# Minibinder design review: Ni/Fe hydrogenase

The target is a Ni/Fe hydrogenase from Alphaproteobacteria.

Target sequence: MRLVVFAWGNESRGDDGIGPLLLRALENAGWDEAELIEDFQLQIEHALDLRGADLALFLDAGRDTPAPFFFREIFPRGGMTHTSHALAPESVLDVFRQIEQAAPPPSFLLCVRGTSFGLGEGLSPQGAARLDQARAFLGRLGEARRPDAWRDAARAL

Starting binder sequence: MSEAAEEFIRVDEAFHRAFFEWRARGGRDPEEAAEAERLYLEALRLYAELARSARRRGEEGSREFRYLQLLFERTDSNRFS

Co-folded model of the target and the binder:
């Protein structure tokens, strides 16, 4: 079982650092068999990192997402340009589908609700609390790293 | 410029020839559409590999890579126009 985890965001902009911080928490929590990929934003070439993966996880922060976070399975979404803009994770899956001419691995998005995204800010108190809740949830996901278990976890939220 | 970059440029140019010929003839010929699509997918794959390589070398801000990026942005935009 090969798991790939992507996180993106800018730690210099408050709660936009939540994705990268979650990724590092996974490394410290024994997800060292997973491939962990961090960037400022998702790019076309991240589709190449899905080659040979059996499961994928995308970690993000958003202003307009349910609090404390949401977790759901995602699927390829095409019909949009892939460059000059930050890609959504569904677009990365679509690039994979196009390049490989095959379905991407089962893929999931965890998005934490952030409150403040100002330059030079650290995490907001709310962002830090929600990061901790997401970390605990990810700890439970890590106990059964299979698509069916993660689908059950998403439905139970 | 690397051999990979030169290949991308050749495929990109071939895409533009095929795409604009298909559009100039009304955009209705399925074989011309299929050829343009094949070339687009090849260009996308080559660009993804070039972008990955540039990132690994810390060259994503280089003049050469930014030129390739601009070429692909136009190709990608034309594909969805």
């Amino acid at each position: 079982m090969r798991l790939v985890v992507f996180a993106w965001g800018n730690e210099s902009r408050g709660d936009d650092g939540i994705g990268p911080l979650l990724l590092r928490a996974l490394e410290n929590a024994g997800w060292d068999e997973a491939e962990l990929i961090e960037d400022f934003q998702l790019q076309i070439e991240h589709a190449l990192d899905l080659r040979g993966a059996d499961l994928a996880l995308f970690l993000d922060a958003g202003r307009d997402t349910p609090a404390p976070f949401f977790f759901r399975e995602i699927f390829p979404r095409g019909g949009m340009t892939h460059t000059s803009h930050a890609l959504a994770p569904e677009s990365v899956l679509d690039v994979f589908r196009q390049i490989e001419q095959a379905a991407p691995p089962p893929s999931f998005l965890l998005c934490v609700r952030g409150t403040s995204f100002g330059l030079g800010e650290g995490l907001s108190p709310q962002g830090a609390a929600r990061l901790d809740q997401a970390r605990a949830f990810l700890g439970r996901l890590g106990e059964a790293r299979r698509p069916d278990a993660w689908r059950d976890a998403a439905r139970a939220l | 410029m690397s051999e990979a970059a030169e290949e991308f440029i050749r495929v990109d140019e071939a895409f533009h020839r095929a795409f604009f010929e298909w559009r100039a003839r009304g955009g209705r010929d399925p074989e011309e559409a299929a050829e343009a699509e094949r070339l687009y997918l090849e260009a996308l794959r080559l660009y993804a590999e070039l972008a990955r390589s540039a990132r690994r070398r810390g060259e994503e801000g280089s003049r050469e890579f930014r030129y390739l990026q601009l070429l692909f942005e136009r190709t990608d935009s034309n594909r969805f126009s």

All structures and binding effects described here are computational predictions, not laboratory measurements.

## Design 1: H16N/F80Y

Binder His16, on helix 1, has no stable contact with the target, while Phe80, on helix 3, lies against the target loop from Gly79 to His82. Changing them to asparagine and tyrosine increases predicted affinity, and this design becomes the incumbent, the best so far and the base for further mutations.

Asn16 also stays off the interface, and Tyr80 covers the same loop residues. A salt bridge from binder Arg52 to target Asp49 is lost. Tyrosine, which keeps the ring and adds a polar hydroxyl, is the likelier contributor given its location, but the contacts do not explain the gain.

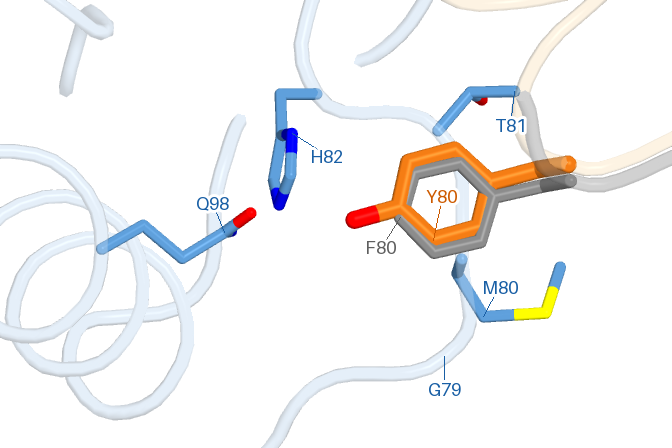
F80Y beside target Gly79 to His82 and Gln98, with the old side chain in gray, the new one in orange and target residues in blue. Throughout, dashed lines are the polar contacts of just the one model drawn; only those that persist from model to model count as bonds in the text.

## Design 2: Y40H/E73K

In the incumbent, Tyr40 on helix 2 hydrogen-bonds to target His82, and Glu73 on helix 3 rests against target Thr83. The two mutations together are expected to hurt and are dropped.

His40 bonds to target Gln98 instead, Lys73 only grazes target Thr83 and Ser84, and binder Asp76 loses its hydrogen bond to the Thr83 backbone. A looser hold on this loop may explain the decline, though either mutation could be responsible.

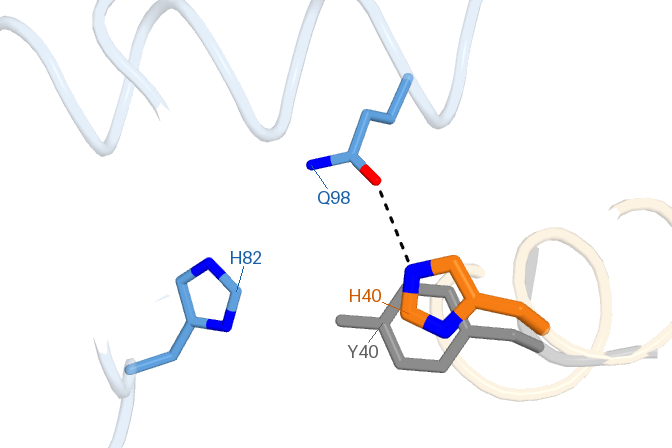
Y40H with target His82 and Gln98.

## Design 3: E73R

Binder Glu73, the neighbor of target Thr83, now changes alone to a positively charged arginine. Predicted affinity is essentially unchanged, so the incumbent stays.

Arg73 keeps the Thr83 contact, and binder Asp76 also settles against that residue. Since reversing the charge makes so little difference, this contact with an uncharged threonine probably owes little to electrostatics. That makes Y40H the stronger suspect in design 2.

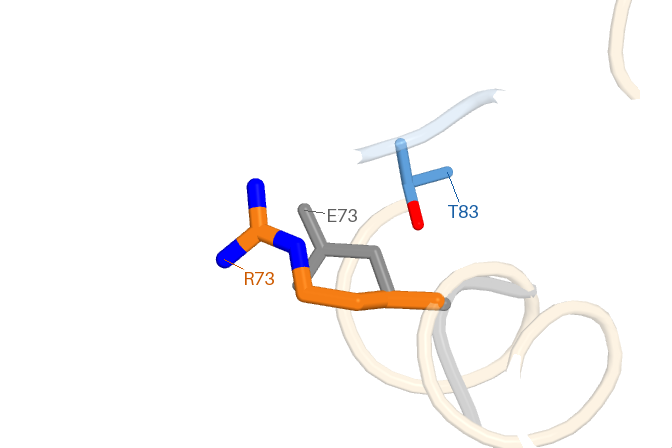
E73R next to target Thr83.

## Design 4: R55K/E73G

Binder Arg55, on helix 2, hydrogen-bonds to target His46 and forms a salt bridge with target Asp49. It becomes lysine, while Glu73 gives up the side chain that meets target Thr83. The pair is expected neither to help nor to hurt and is not kept.

Lys55 pairs with target Asp39 and Glu45 and hydrogen-bonds to Gln43. Gly73 hardly reaches Thr83, and binder Glu60 comes near the like-charged target Glu45. With several acidic partners nearby, lysine can plausibly stand in for arginine.

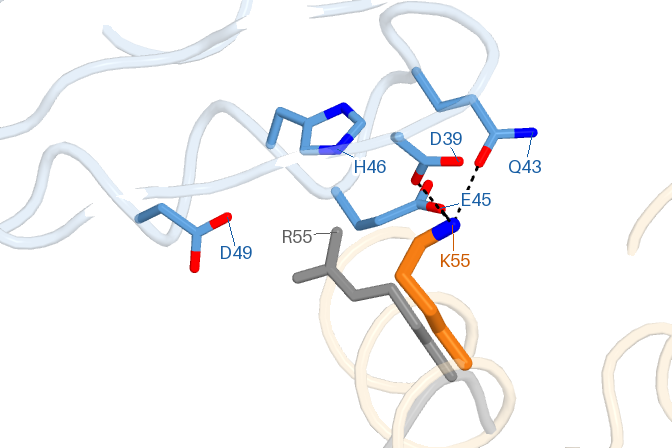
R55K among target Asp39, Gln43, Glu45, His46 and Asp49.

## Design 5: E73M

Methionine, flexible and nonpolar, replaces binder Glu73 opposite target Thr83. Predicted affinity holds steady, and the incumbent is retained.

Met73 makes the same contact, while binder Arg52 and Arg55 gain salt bridges to target Asp49 and Glu45, respectively, without evident benefit. Acidic, basic and nonpolar residues fare alike at position 73, which suggests that it contributes little.

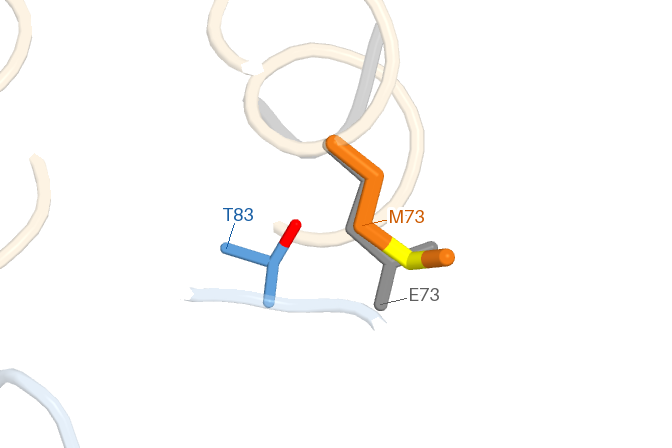
E73M next to target Thr83.

## Design 6: R45Q/Y80I

Binder Arg45, on helix 2, leans on target Ile99, and Tyr80 covers target Gly79 to His82. With glutamine and isoleucine in their places, predicted affinity decreases, and neither is carried forward.

Gln45 still meets Ile99, but Ile80 has no lasting contact. Binder Tyr47 leaves target Ile44 and Asp76 loses a hydrogen bond to target His82, although binder Arg79 gains one to target Gln98. The short, branched isoleucine probably cannot reach the loop as tyrosine does, but a cost from R45Q cannot be excluded.

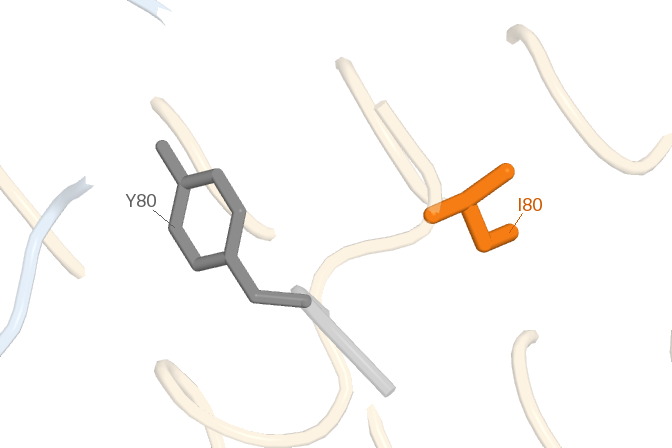
Y80I, with the old binder laid onto the new pose and no target residue close enough to be drawn.

## Design 7: D76M

Binder Asp76, on helix 3, sits against target Thr81 and His82, hydrogen-bonding to the His82 side chain and the backbone of His82 and Thr83. Replacing it with methionine is expected to help, and this design becomes the incumbent.

Met76 lies against target Ile44, His82, Thr83 and Ser84. Binder Tyr47 now touches Ser84 and Gln69 hydrogen-bonds to it, while binder Tyr40 loses its bond to His82 and Phe72 leaves Thr83. The gain belongs to this single mutation. A likely reason is that burying aspartate strips water from a charged group, a cost its hydrogen bonds may not repay. Methionine avoids that cost and reaches the hydrophobic Ile44.

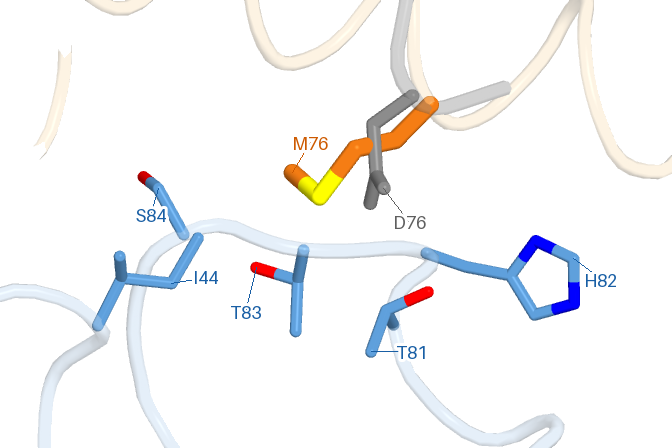
D76M with target Ile44 and Thr81 to Ser84.

## Design 8: E13A

Binder Glu13 is on helix 1 and makes no persistent target contact. Trimming it to alanine leaves predicted affinity about where it was, so the mutation is set aside.

Ala13 is likewise off the interface, which fits the result. The salt bridge from binder Arg52 to target Asp49, regained in design 7, disappears at no apparent cost.

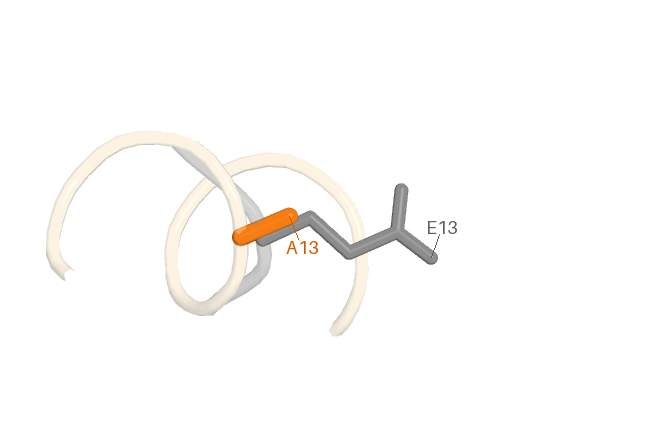
E13A, with no target residue near enough to be drawn.

## Design 9: L41I/E60L/R79K

Binder Leu41, on helix 2, rests on target Gln98, which Arg79 on helix 3 only brushes. Glu60, in a binder loop, has no regular partner on the target. Predicted affinity increases with the three mutations, and all pass into the new incumbent.

Ile41 keeps the Gln98 contact, Leu60 lightly touches target Glu45, and Lys79 has no stable contact. The bridge between binder Arg52 and target Asp49 is again lost. Removing a negative charge near Glu45 may ease repulsion, or isoleucine may fit better against Gln98, but the contacts change little and no single mutation can take the credit.

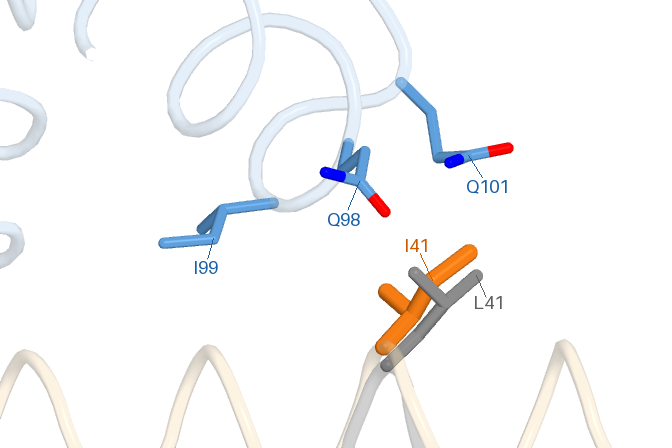
L41I with target Gln98, Ile99 and Gln101.

## Design 10: N16H/I41R/Y80F

Binder positions 16 and 80 revert to their starting residues, and Ile41 becomes arginine. In the incumbent, Asn16 is off the interface, Ile41 meets target Gln98, and Tyr80 now rests on target Gly79 alone. The combination is expected to hurt and is discarded.

His16 remains out of contact, Arg41 reaches target Gln101 as well as Gln98, and Phe80 stays on Gly79. These contacts offer no clear cause. Undoing the favorable pair from design 1 may be enough, although the new charge at position 41 could also matter.

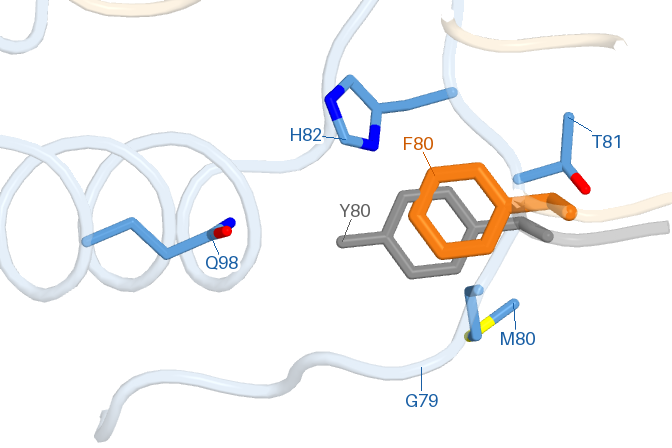
Y80F beside target Gly79 to His82 and Gln98.

## Design 11: A48G/R55H

Both mutations fall on helix 2, where binder Ala48 sits against target Leu48 and Arg55 now forms salt bridges with target Asp39 and Glu45. Predicted affinity decreases sharply, and the incumbent stands.

The binder cannot be placed reliably on the target, so there are no new contacts to interpret. On general grounds, glycine removes a methyl group and destabilizes helices, while histidine is shorter than arginine and mostly uncharged. Either change, or both, could undermine this part of the interface.

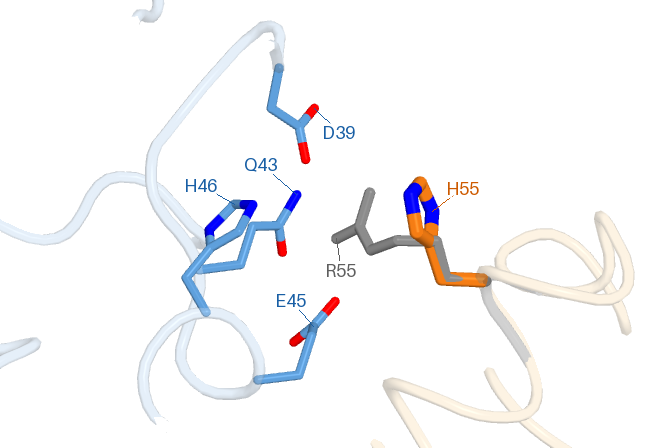
R55H laid onto the earlier design's pose, with target Asp39, Gln43, Glu45 and His46.

## Design 12: A48L/E73D

Binder Ala48, facing target Leu48, grows to leucine. Glu73, by now only skimming target Thr83 and His85, shortens to aspartate. These mutations are expected to hurt and are not adopted.

The new leucine touches target Ile44, Glu45, Leu48, Val95 and Ile99, and Asp73 meets Thr83. On helix 3, however, binder Phe72 and Met76 lose target Ile44, and Tyr80 loses target Gly79. Given the tolerance of position 73, the likelier problem is that leucine crowds the interface, gaining contacts at its neighbors' expense.

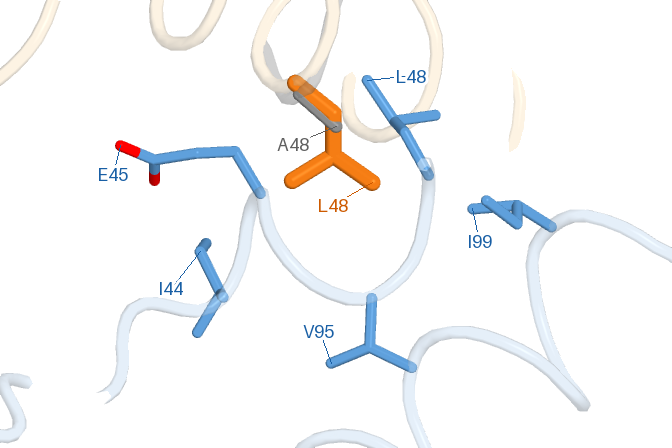
A48L among target Ile44, Glu45, Leu48, Val95 and Ile99.

## Design 13: A48L/Y80L

Leucine replaces both binder Ala48, which touches target Leu48, and binder Tyr80, which touches target Gly79. The result is a large decrease in predicted affinity, and the incumbent is unchanged.

Binder Leu48 reaches the same residues as in design 12, and Leu80 still meets Gly79, so the contacts do not account for the size of the drop. Losing tyrosine's long, polar-tipped side chain may add to a penalty for bulk at position 48.

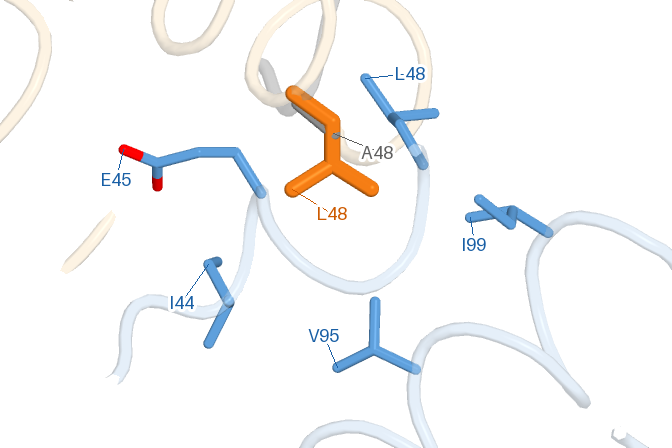
A48L with target Ile44, Glu45, Leu48, Val95 and Ile99 around it.

## Design 14: Q69R/Y80R

Two helix 3 residues become arginine: Gln69, in marginal contact with target His85, and Tyr80, against target Gly79. No appreciable change in affinity is predicted, and the incumbent remains.

Arg69 finds no steady partner, and Arg80 just brushes target Thr81 and Thr83. Binder Arg52 exchanges its proximity to the like-charged target Arg51 for a salt bridge with target Asp49. A ring at position 80 thus appears dispensable here, perhaps because arginine is also long and polar at its tip, or because other changes compensate.

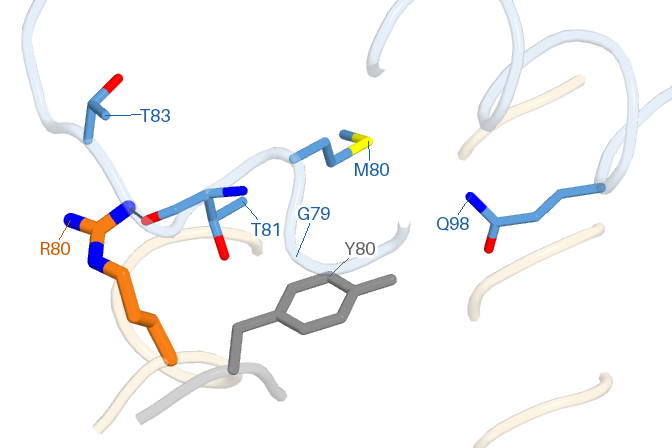
Y80R with target Gly79, Met80, Thr81, Thr83 and Gln98.

## Design 15: R45K

Binder Arg45, which lies against target Ile99, becomes lysine. The mutation is expected to be neutral and is not retained.

Lys45 preserves the Ile99 contact, though its charge sits near target Arg51. The contact probably relies on the hydrocarbon stem that arginine and lysine share.

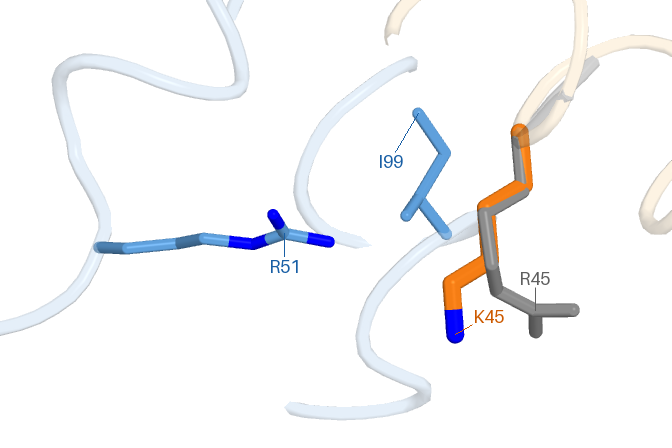
R45K with target Arg51 and Ile99.

## Design 16: Y47F/A48L/Q69R

On helix 2, binder Tyr47 and Ala48 contact target Ile44 and Leu48, respectively, while Gln69 on helix 3 grazes target His85. Mutating all three decreases predicted affinity, so none is kept.

Phe47 holds on to Ile44, and the new leucine meets target Ile44, Glu45, Leu48 and Ile99. Arg69 gains a hydrogen bond to target Gln43 and a salt bridge with Glu45, but binder Glu49 loses target Leu48. Every design with A48L has fared worse despite different accompanying mutations, which points to crowding, although A48L is never tested alone.

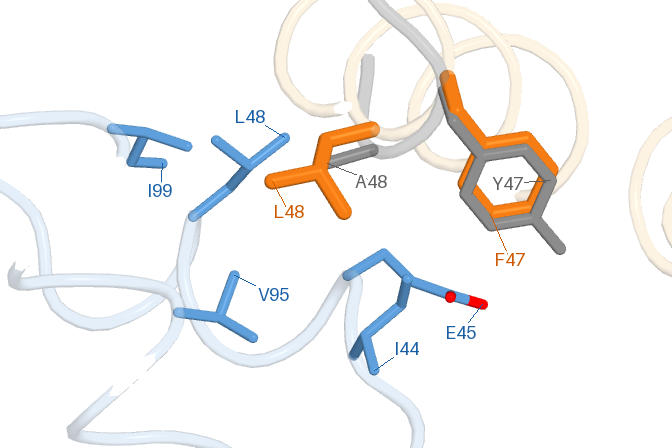
A48L and Y47F with target Ile44, Glu45, Leu48, Val95 and Ile99.

## Design 17: A51K/S77L

Binder Ala51, on helix 2, sits against target Glu45, whereas Ser77, on helix 3, has no consistent contact. Lysine and leucine at these positions are expected to hurt, and the incumbent holds.

Lys51 forms a salt bridge with Glu45 and a hydrogen bond to target Gln43, and Leu77 stays off the target. Meanwhile, binder Tyr47 and Met76 lose target Ile44, and Tyr80 loses target Gly79. Accommodating the long lysine may shift the binder, giving up more in hydrophobic contact than the polar bonds return. S77L could also contribute.

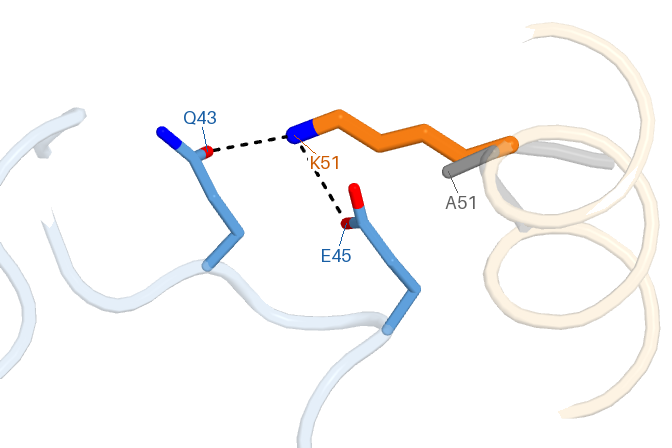
A51K with target Gln43 and Glu45.

## Design 18: I41L/Y80F

Binder Ile41, against target Gln98, and Tyr80, against target Gly79, return to their starting identities. Predicted affinity decreases, and both reversions are dropped.

Leu41 still contacts Gln98, but Phe80 makes only glancing contact with target Met80. Together with designs 1 and 10, this suggests that tyrosine suits the loop better than phenylalanine, though each comparison includes other mutations.

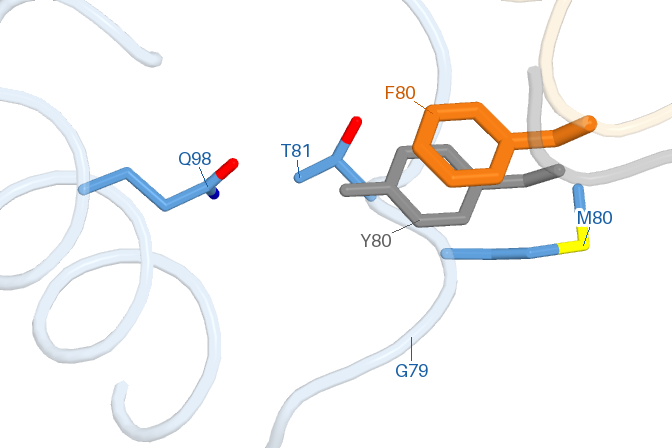
Y80F with target Gly79, Met80, Thr81 and Gln98.

## Final design: H16N/L41I/E60L/D76M/R79K/F80Y

The best overall is design 9, which also carries the mutations of designs 1 and 7. Its predicted affinity is far higher than that of the starting binder, and its interface is modelled with confidence.

Final binder sequence: MSEAAEEFIRVDEAFNRAFFEWRARGGRDPEEAAEAERLYIEALRLYAELARSARRRGELGSREFRYLQLLFERTMSNKYS

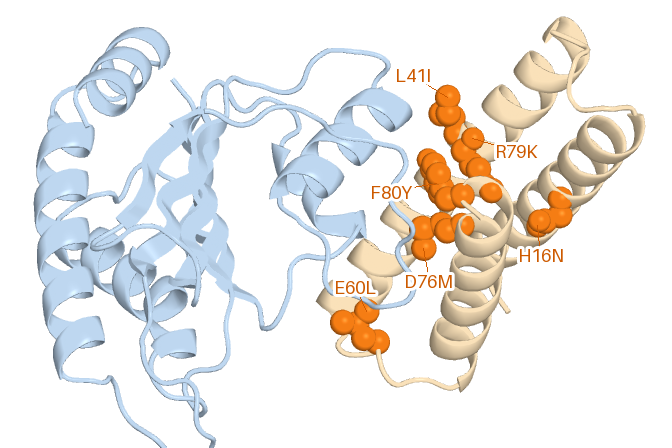
The final complex, with the target in pale blue, the binder in pale orange and side chains that differ from the start as orange spheres.

## What the predictions favor against this target

The predictions favor a hydrophobic center built around target Ile44, which binder Leu44, Tyr47, Phe72 and Met76 all contact. Binder Leu44 also reaches target Val95, Gln98 and Ile99, supported by Ile41 and the stem of Arg45, where lysine serves about as well. The clearest single lesson is that nonpolar methionine at position 76 is preferred to a hydrogen-bonding aspartate.

Along helix 2, the favored designs keep alanine at positions 48 and 51, opposite target Leu48 and Glu45. They also keep a long, positive side chain at 55 for target Asp39 and Glu45. Binder Glu49 pairs with target Arg51 and, like Arg52, lies against target Leu48, though neither binder position is varied. On helix 3, tyrosine is the best-supported choice at 80, beside target Gly79, with arginine a possible alternative. Binder positions 13 and 73 appear tolerant.

The predictions argue against bulky residues at binder positions 48 and 51, the pairing of Gly48 with His55, histidine at 40, and isoleucine, leucine or phenylalanine at 80, although all of these warnings come from combined mutations. Added contacts and salt bridges do not reliably raise predicted affinity, particularly when the binder loses contact with target Ile44 as it gains them.